Designing a nanobody against a bacterial DUF488 protein

How can a binder grip a surface that mixes oily side chains with charges and exposed backbone? This site on a bacterial DUF488 domain-containing protein offers tryptophans and leucines beside acidic residues and polar groups, spread mostly over loops and helices. Covering hydrocarbon generally pays, but each polar group taken out of water needs a new partner.

Target sequence: MEVVIKRIYSNADAGDGARVLIDRLWPRGVRKEAAEIDLWLKSAAPSPELRTRWHADPAGHEPEHFAAFAAAYREELSQGEARDAVDQLVQLARNSKRLTLLYASRNETTNHAMVLRDAVLQRAAESGAELFSENLA

Starting nanobody: QVQLVESGGGLVQPGGSLRLSCAASRSISSLAYMGWYRQAPGKERESVASHDSLRGTKYADSVKGRFTISRDNAKNTVYLQMNSLKPEDTAVYYCTTRLGRRSPNSWGQGTQVTVSS

In silico complex, binder last:
């Protein structure tokens, strides 16, 4: 079983397995009725407050600034609806050959999807499930 | 797995109302699909009302304007309000959910609704 990240604007592949959008806002230019996703899981996305802070930071992709965002996001994922969302993602990953987390951000190397993928993998390891990631998108 | 328990069925006269409840064993706020099906004796199970997180709410033509699906996320409960009941609505009603759109359905055990004079 694998957990990977992929831009929603990239072509869907049969090998993607369960395809879950993890942005709080619907991506521009994608019609909901035509979307090739299994679930839009808004509760897994960064809170509106955290997203606003992240997007307001012009240096947000620099290592120290991204690390601060990632720490805040991990804290959100440890409790409340966000924790329940991570548990749902673990179940989808267990039931599928692959879980593909979809995001809209243009920065494919520093984004919230990376943080969420690692949170899903960690939660699965704590529950005794074996999950891994083969690549980064 | 989501465990589902239906309640609220019973015997009611034509024109009456019932509200079915479906308690889920986990949060329902983020499920891809929630729905009500029914099965009358000698017939196949059919969709009655559903809510797809992307495609919205749909009703069978035979129940439009009479039945309403709803939910209470705080109680992890899905409802089916059934008004203006007819003898043709007599069936076992089943609640169902999916974690993702192509996930297997989870089903309740069903609750009997009987509309009779």
């Amino acid at each position: 079983m694998e957990v990977v990240i992929k831009r929603i604007y990239s072509n869907a592949d049969a090998g993607d397995g369960a395809r879950v959008l993890i942005d709080r806002l619907w991506p521009r230019g994608v019609r909901k009725e035509a979307a090739e996703i299994d679930l839009w899981l808004k509760s897994a996305a960064p809170s509106p407050e955290l997203r606003t802070r992240w997007h307001a930071d012009p240096a947000g992709h620099e290592p120290e600034h991204f690390a601060a965002f990632a720490a805040a996001y991990r804290e959100e994922l440890s409790q409340g609806e966000a924790r329940d969302a991570v548990d749902q993602l673990v179940q989808l990953a267990r039931n599928s050959k692959r879980l593909t987390l979809l995001y809209a951000s243009r920065n494919e190397t520093t984004n919230h999807a990376m943080v969420l993928r690692d949170a899903v993998l960690q939660r699965a390891a704590e529950s005794g499930a074996e999950l891994f990631s083969e690549n980064l998108a | 797995q989501v465990q589902l328990v239906e309640s609220g069925g019973g015997l009611v006269q034509p024109g009456g109302s019932l509200r079915l409840s479906c308690a889920a064993s986990r949060s329902i706020s983020s499920l891809a699909y929630m729905g009500w099906y029914r099965q009358a004796p000698g017939k196949e199970r059919e969709s009655v009302a559903s809510h797809d997180s992307l495609r919205g709410t749909k009703y069978a033509d035979s129940v439009k304007g009479r039945f309403t699906i709803s939910r209470d996320n705080a109680k992890n409960t899905v409802y089916l309000q059934m008004n203006s009941l007819k003898p043709e609505d007599t069936a076992v009603y089943y609640c169902t959910t999916r974690l993702g759109r192509r996930s297997p359905n989870s089903w309740g055990q069903g609750t009997q609704v009987t509309v009779s004079s």

All structures here, and every gain or loss in binding, come from computation and have not been checked by experiment. Residues are numbered sequentially along each chain, without an antibody scheme. Every substitution is in the binder's recognition loops (CDR1 to CDR3) and is made on the baseline, the best design so far.

1. Problem: Binder Gly100 in CDR3 only grazes target Asp38 and Leu92. What follows from changing glycine 100 to leucine? Solution: The design ranks worse, and the starting sequence remains the baseline. No reliable binding pose emerges, so contacts cannot explain the loss. Perhaps the loop, in this setting, has trouble accommodating a side chain.

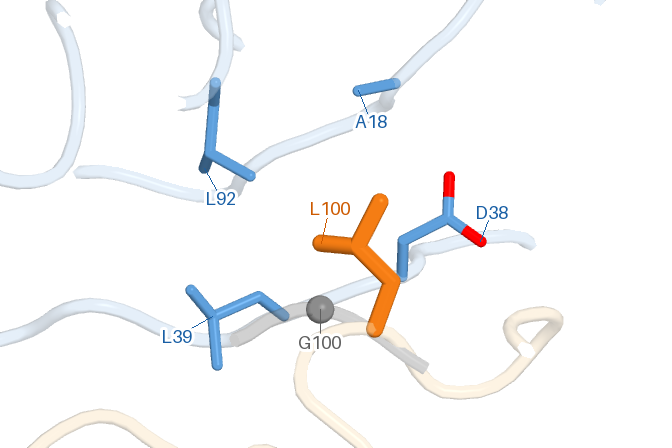
Glycine 100 to leucine, with the old residue in gray, the new in orange, and target Ala18, Asp38, Leu39 and Leu92 in blue. Only one of the repeated predictions is pictured each time, with dashes for its possible hydrogen bonds; some don't hold up in repeat predictions, and the text doesn't count them.

2. Problem: Binder Ser30 in CDR1 hydrogen-bonds to target Ser43 and, through its backbone, to Gln88. How does serine 30 to tyrosine fare? Solution: It ranks far worse and is dropped. The binder cannot be placed with confidence, possibly because the ring is too large for the space.

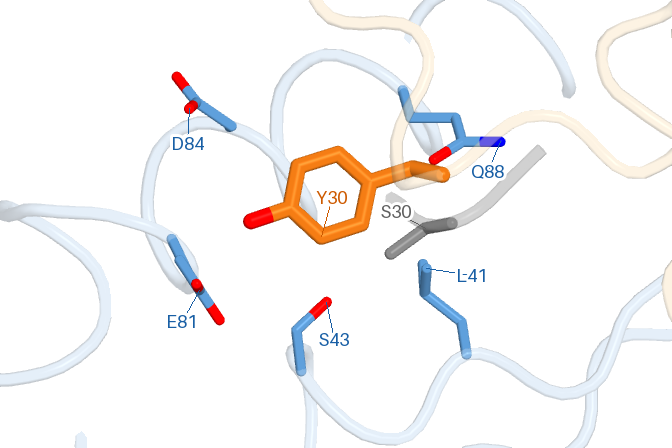
Serine 30 to tyrosine, near target Leu41, Ser43, Asp84 and Gln88.

3. Problem: Binder Arg102 in CDR3 forms a salt bridge with target Asp38 and a hydrogen bond to the backbone of Gly17. What about arginine 102 to tyrosine? Solution: This is a much poorer predicted binder, so arginine stays. The pose is uncertain, but a neutral phenol cannot form the salt bridge, which is a likely cost.

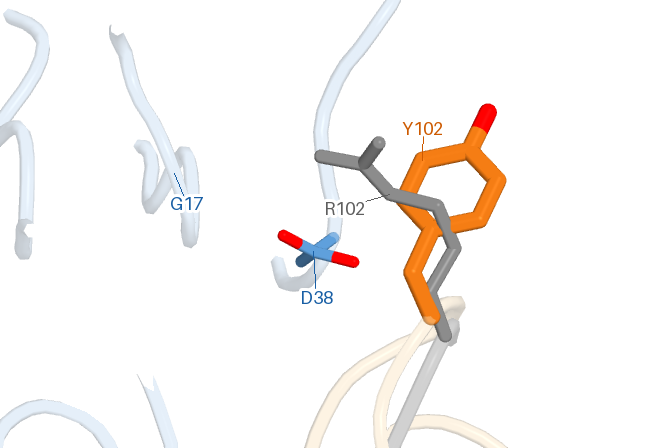
Arginine 102 to tyrosine, with target Gly17 and Asp38.

4. Problem: Binder Arg26 in CDR1 brushes target Gln88 and Gln91. What does arginine 26 to phenylalanine do? Solution: It is predicted to be neutral and is not kept. The ring makes only glancing contact with Gln91, while binder Arg102 gains packing against target Asp38. Position 26 seems too peripheral for this exchange to matter.

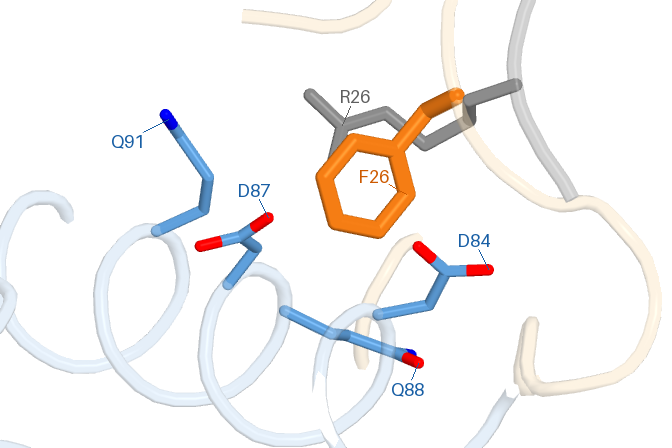
Arginine 26 to phenylalanine, beside target Asp84, Asp87, Gln88 and Gln91.

5. Problem: Return to binder Arg102 and its target partners, Asp38 and Gly17. What happens with arginine 102 to valine? Solution: The substitution is computed to be strongly unfavorable, and the baseline stands. No dependable pose results. A large and a small uncharged residue have now both lost, suggesting that arginine's charge and reach matter.

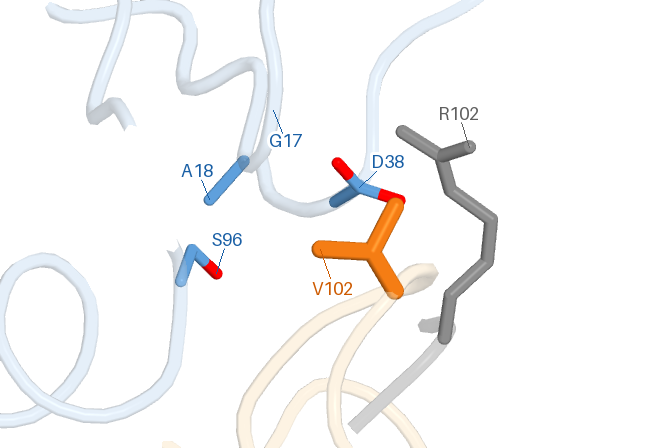
Arginine 102 to valine, with target Gly17, Ala18, Asp38 and Ser96.

6. Problem: Binder Ser30 bonds to target Ser43 and Gln88, while Pro104 in CDR3 has no lasting target contact. What if we combine serine 30 to valine with proline 104 to aspartate? Solution: The pair ranks far worse and is discarded. The binding geometry is unresolved. Losing the hydroxyl could hurt, as could trading a rigid proline for a charge, and this design cannot separate the two.

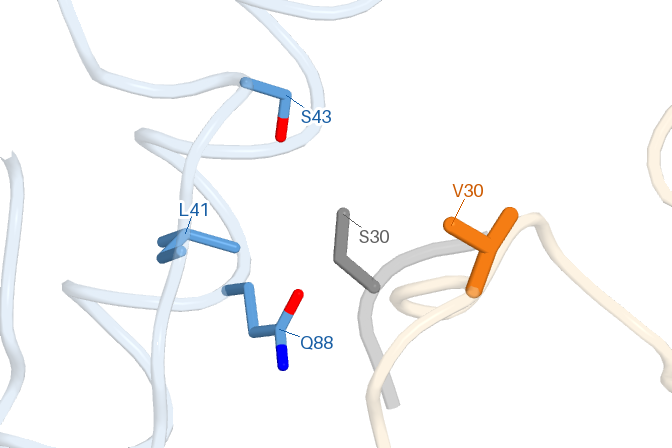
Serine 30 to valine, with the variant overlaid on the earlier pose, near target Leu41, Ser43 and Gln88.

7. Problem: In CDR2, binder Ser53 makes no persistent contact, and Leu54 rests against target Trp26, Ile37 and Trp40. How do serine 53 to asparagine and leucine 54 to isoleucine fare together? Solution: They are expected to enhance affinity, and both enter the baseline. Asn53 lies against Trp40 and hydrogen-bonds to its backbone, while Ile54 keeps leucine's partners and adds target Lys32. The longer amide probably reaches where serine cannot, and isoleucine preserves the hydrophobic fit, but neither can take the credit alone.

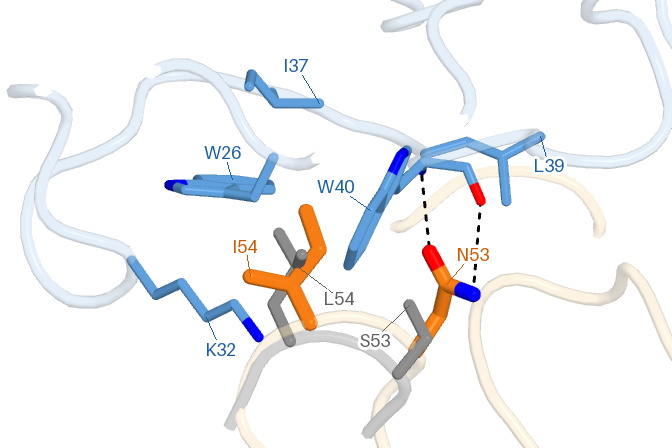
Serine 53 to asparagine and leucine 54 to isoleucine, with target Trp26, Lys32, Ile37 and Trp40.

8. Problem: Binder Ala32 in CDR1 lightly contacts target Asp38 and Leu39. What comes of alanine 32 to methionine? Solution: It is predicted to be highly deleterious, so alanine stays. There is no trustworthy pose to inspect, though a long side chain might crowd this target loop.

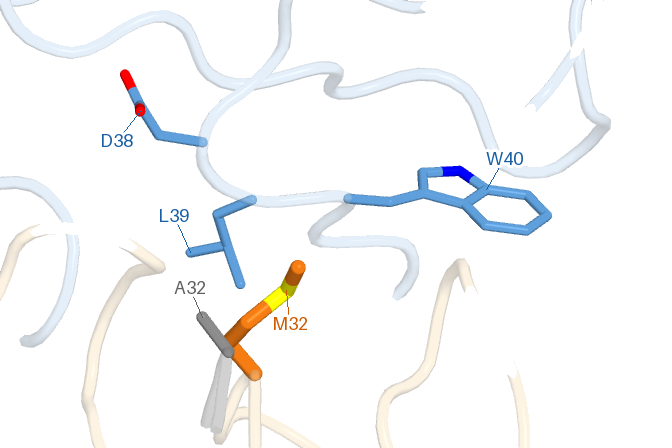
Alanine 32 to methionine, beside target Asp38, Leu39 and Trp40.

9. Problem: Binder Asn53 engages target Trp40, and Ile54 meets Trp26, Lys32, Ile37 and Trp40. What about asparagine 53 to glycine with isoleucine 54 to tryptophan? Solution: The design ranks far worse and is set aside. Its placement is uncertain. Glycine removes the amide and tryptophan may overfill the hydrophobic patch, so either or both could be responsible.

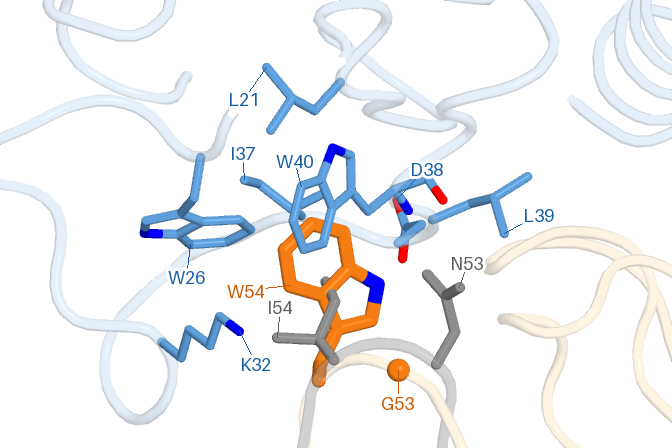
Asparagine 53 to glycine and isoleucine 54 to tryptophan, overlaid on the earlier pose, near target Trp26, Lys32, Ile37 and Trp40.

10. Problem: Binder Leu99 in CDR3 lies against target Gln88, Gln91 and Leu92, and its backbone hydrogen-bonds to Gln88. How does leucine 99 to tyrosine compare? Solution: It gives a poorer predicted binder, and leucine is retained. Tyrosine keeps both interactions with Gln88 but loses the packing with Gln91 and Leu92. A flat ring apparently fits this helix less well than a branched aliphatic chain.

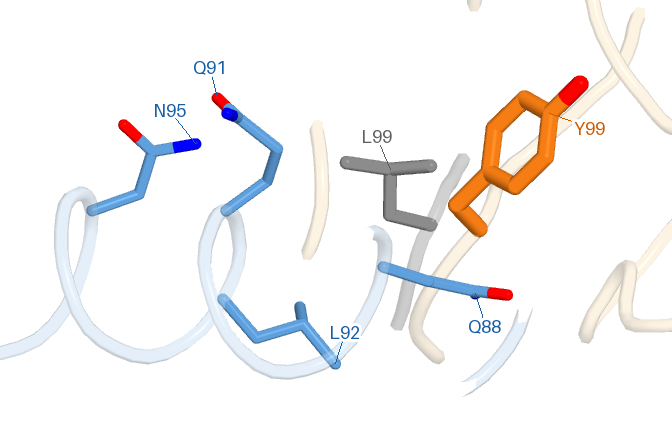
Leucine 99 to tyrosine, with target Gln88, Gln91, Leu92 and Asn95.

11. Problem: Binder Ser30 still bonds to target Ser43 and Gln88. What do we expect from serine 30 to threonine? Solution: It ranks about the same, and serine stays. Threonine keeps the backbone bond to Gln88 and trades the Ser43 bond for packing against target Leu41, Asp84 and Gln88. Binder Ser27 also meets Asp84. The added packing plausibly offsets the lost bond.

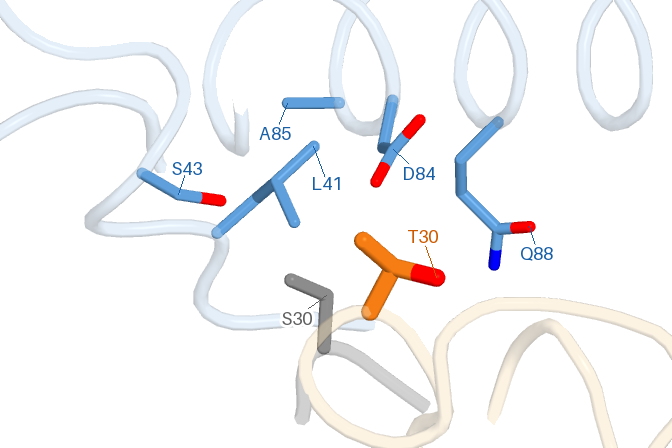
Serine 30 to threonine, among target Leu41, Ser43, Asp84 and Gln88.

12. Problem: Binder Arg101 in CDR3 rests on target Asp38, and their backbones share a hydrogen bond. What does arginine 101 to asparagine bring? Solution: It is expected to reduce affinity sharply and is not kept. Yet asparagine retains both contacts and adds a bond to the Asp38 backbone, while binder Ile54 loses its packing with target Trp40. These contacts hardly explain so large a loss. Removing a positive charge near an aspartate may contribute.

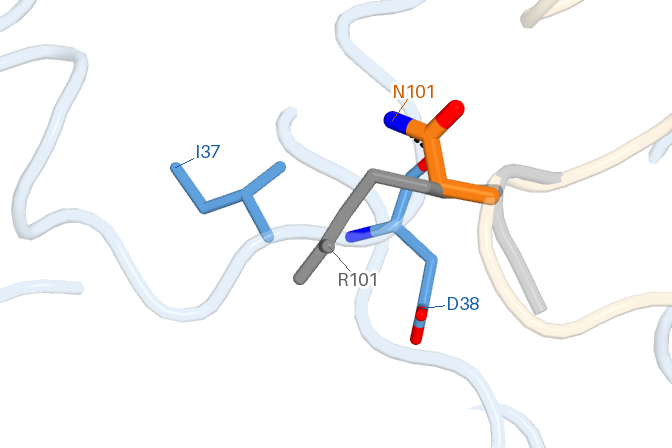
Arginine 101 to asparagine, next to target Ile37 and Asp38.

13. Problem: Consider again binder Leu99, against target Gln88, Gln91 and Leu92. What about leucine 99 to aspartate? Solution: This is computed to be very unfavorable, leaving the baseline unchanged. No clear pose is found. A carboxylate is costly to remove from water, and these neutral neighbors probably offer little in return.

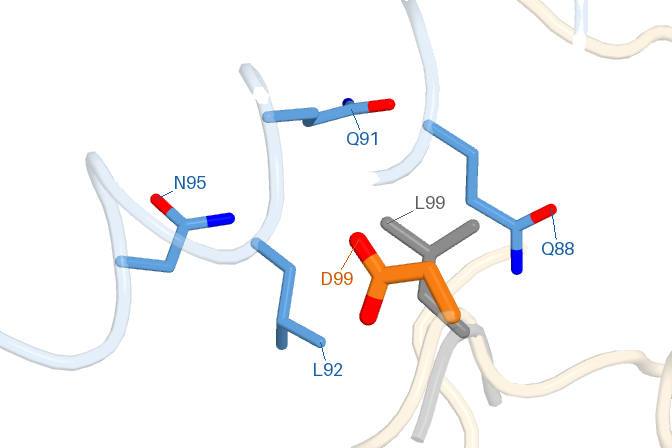
Leucine 99 to aspartate, with target Gln88, Gln91, Leu92 and Asn95.

14. Problem: Binder Ile28 in CDR1 has no consistent contact with the target. What follows from isoleucine 28 to valine? Solution: The design ranks better and becomes the baseline. Valine itself only skims target Gln88, but binder Ser29 now hydrogen-bonds to target Ser43 and sits against Asp84 and Ala85. Binder Ser30 gives up its Ser43 bond, and Leu99 its packing with target Leu92. The smaller side chain seems to act indirectly, letting CDR1 settle differently.

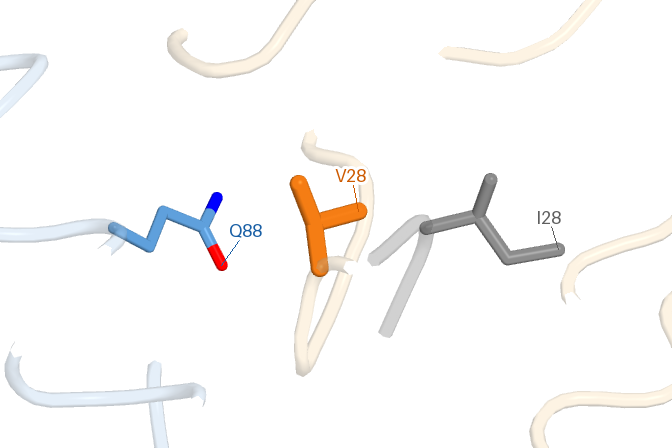
Isoleucine 28 to valine, with the old binder overlaid on the new pose, near target Gln88.

15. Problem: Binder Gly100 still makes faint contact with target Asp38 and Leu92. How does glycine 100 to leucine fare on the present baseline? Solution: This time it is predicted to be beneficial, and it is carried forward. Leu100 nestles against target Asp38, Leu39 and Leu92. Binder Leu99 regains Leu92 but loses Gln91, Ser29 adds packing with Gln88, and binder Arg55 moves its hydrogen bond from the backbone of target Ala35 to that of Glu33. The same substitution ranks worse in design 1, so the intervening changes at 28, 53 and 54 may seat the binder in a way that lets leucine fill a gap.

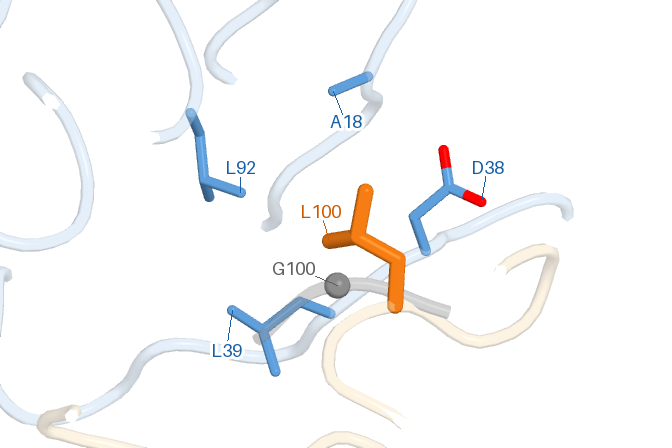
Glycine 100 to leucine, with target Ala18, Asp38, Leu39 and Leu92.

16. Problem: Binder Asn53 lies against target Trp40 and bonds to its backbone. What happens with asparagine 53 to arginine? Solution: The design ranks far worse, so asparagine stays. With no reliable pose, we can only infer that a long, charged side chain is ill suited to a close approach to the backbone.

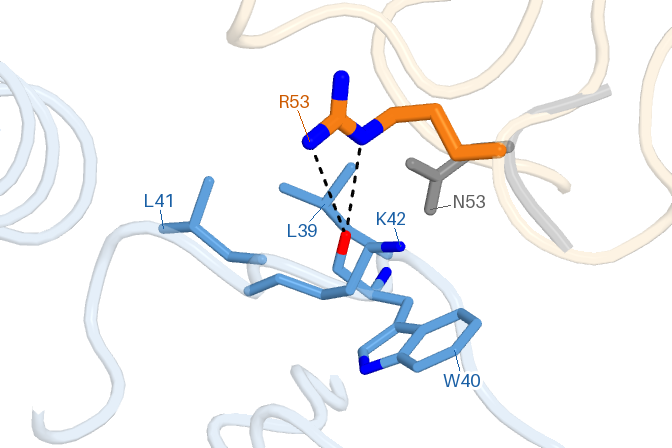
Asparagine 53 to arginine, beside target Leu39, Trp40, Leu41 and Lys42.

17. Problem: Binder Leu99 now leans on target Leu92. What does leucine 99 to alanine do? Solution: It is expected to reduce affinity greatly and is rejected. Alanine just reaches target Leu39, and binder Ser29 loses its hydrogen bonds to Ser43 and Gln88 and its packing with Asp84. Leucine's bulk therefore seems to help hold CDR1 in place as well.

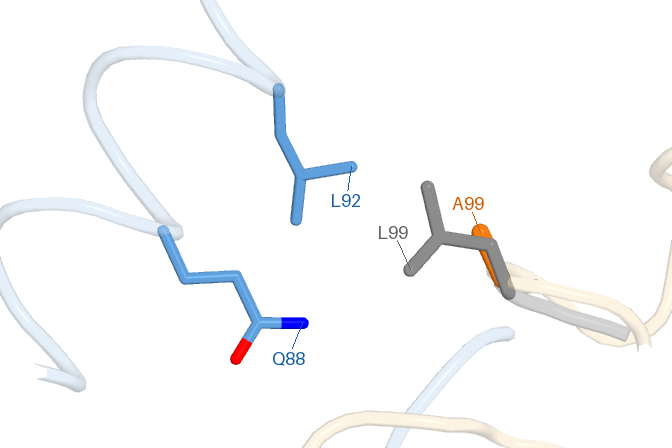
Leucine 99 to alanine, with target Gln88 and Leu92.

The best design overall is design 15, which carries isoleucine 28 to valine, serine 53 to asparagine, leucine 54 to isoleucine and glycine 100 to leucine. It ranks far better than the start, and its interface is predicted with confidence.

Final sequence: QVQLVESGGGLVQPGGSLRLSCAASRSVSSLAYMGWYRQAPGKERESVASHDNIRGTKYADSVKGRFTISRDNAKNTVYLQMNSLKPEDTAVYYCTTRLLRRSPNSWGQGTQVTVSS

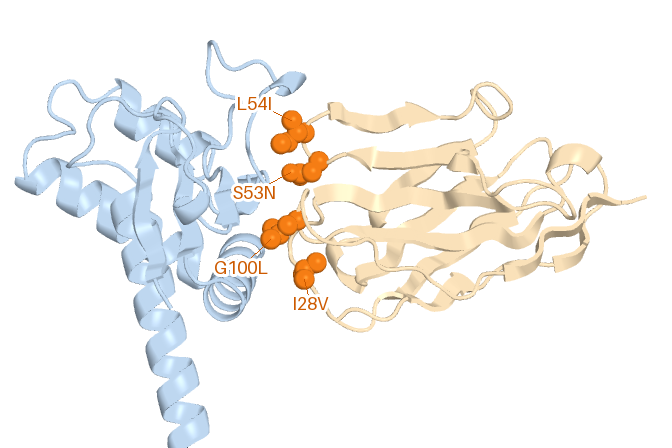
The whole final complex, with the target in pale blue, the binder in pale orange and the side chains that differ from the start as orange spheres.

What, then, does this target want? In CDR3, the predictions favor leucines at 99 and 100 against target Leu92, although Leu100 helps only once the CDR1 and CDR2 substitutions are present. They also favor arginines at 101 and 102 around target Asp38, the first pairing backbone to backbone and the second forming the salt bridge. In CDR2, they favor Asn53 at the backbone of target Trp40 together with an aliphatic Ile54 against Trp26, Lys32 and Ile37. In CDR1, they favor compact residues: Val28, Ser29 and Ser30 gather around target Gln88, with Ser29 also bonding to Ser43, and threonine is tolerated at 30 on an earlier baseline.

The predictions disfavor bulky side chains at binder positions 30 and 32, arginine at 53, and glycine at 53 combined with tryptophan at 54. They also argue against uncharged replacements at 101 or 102, and against an aromatic, acidic or very small residue at 99.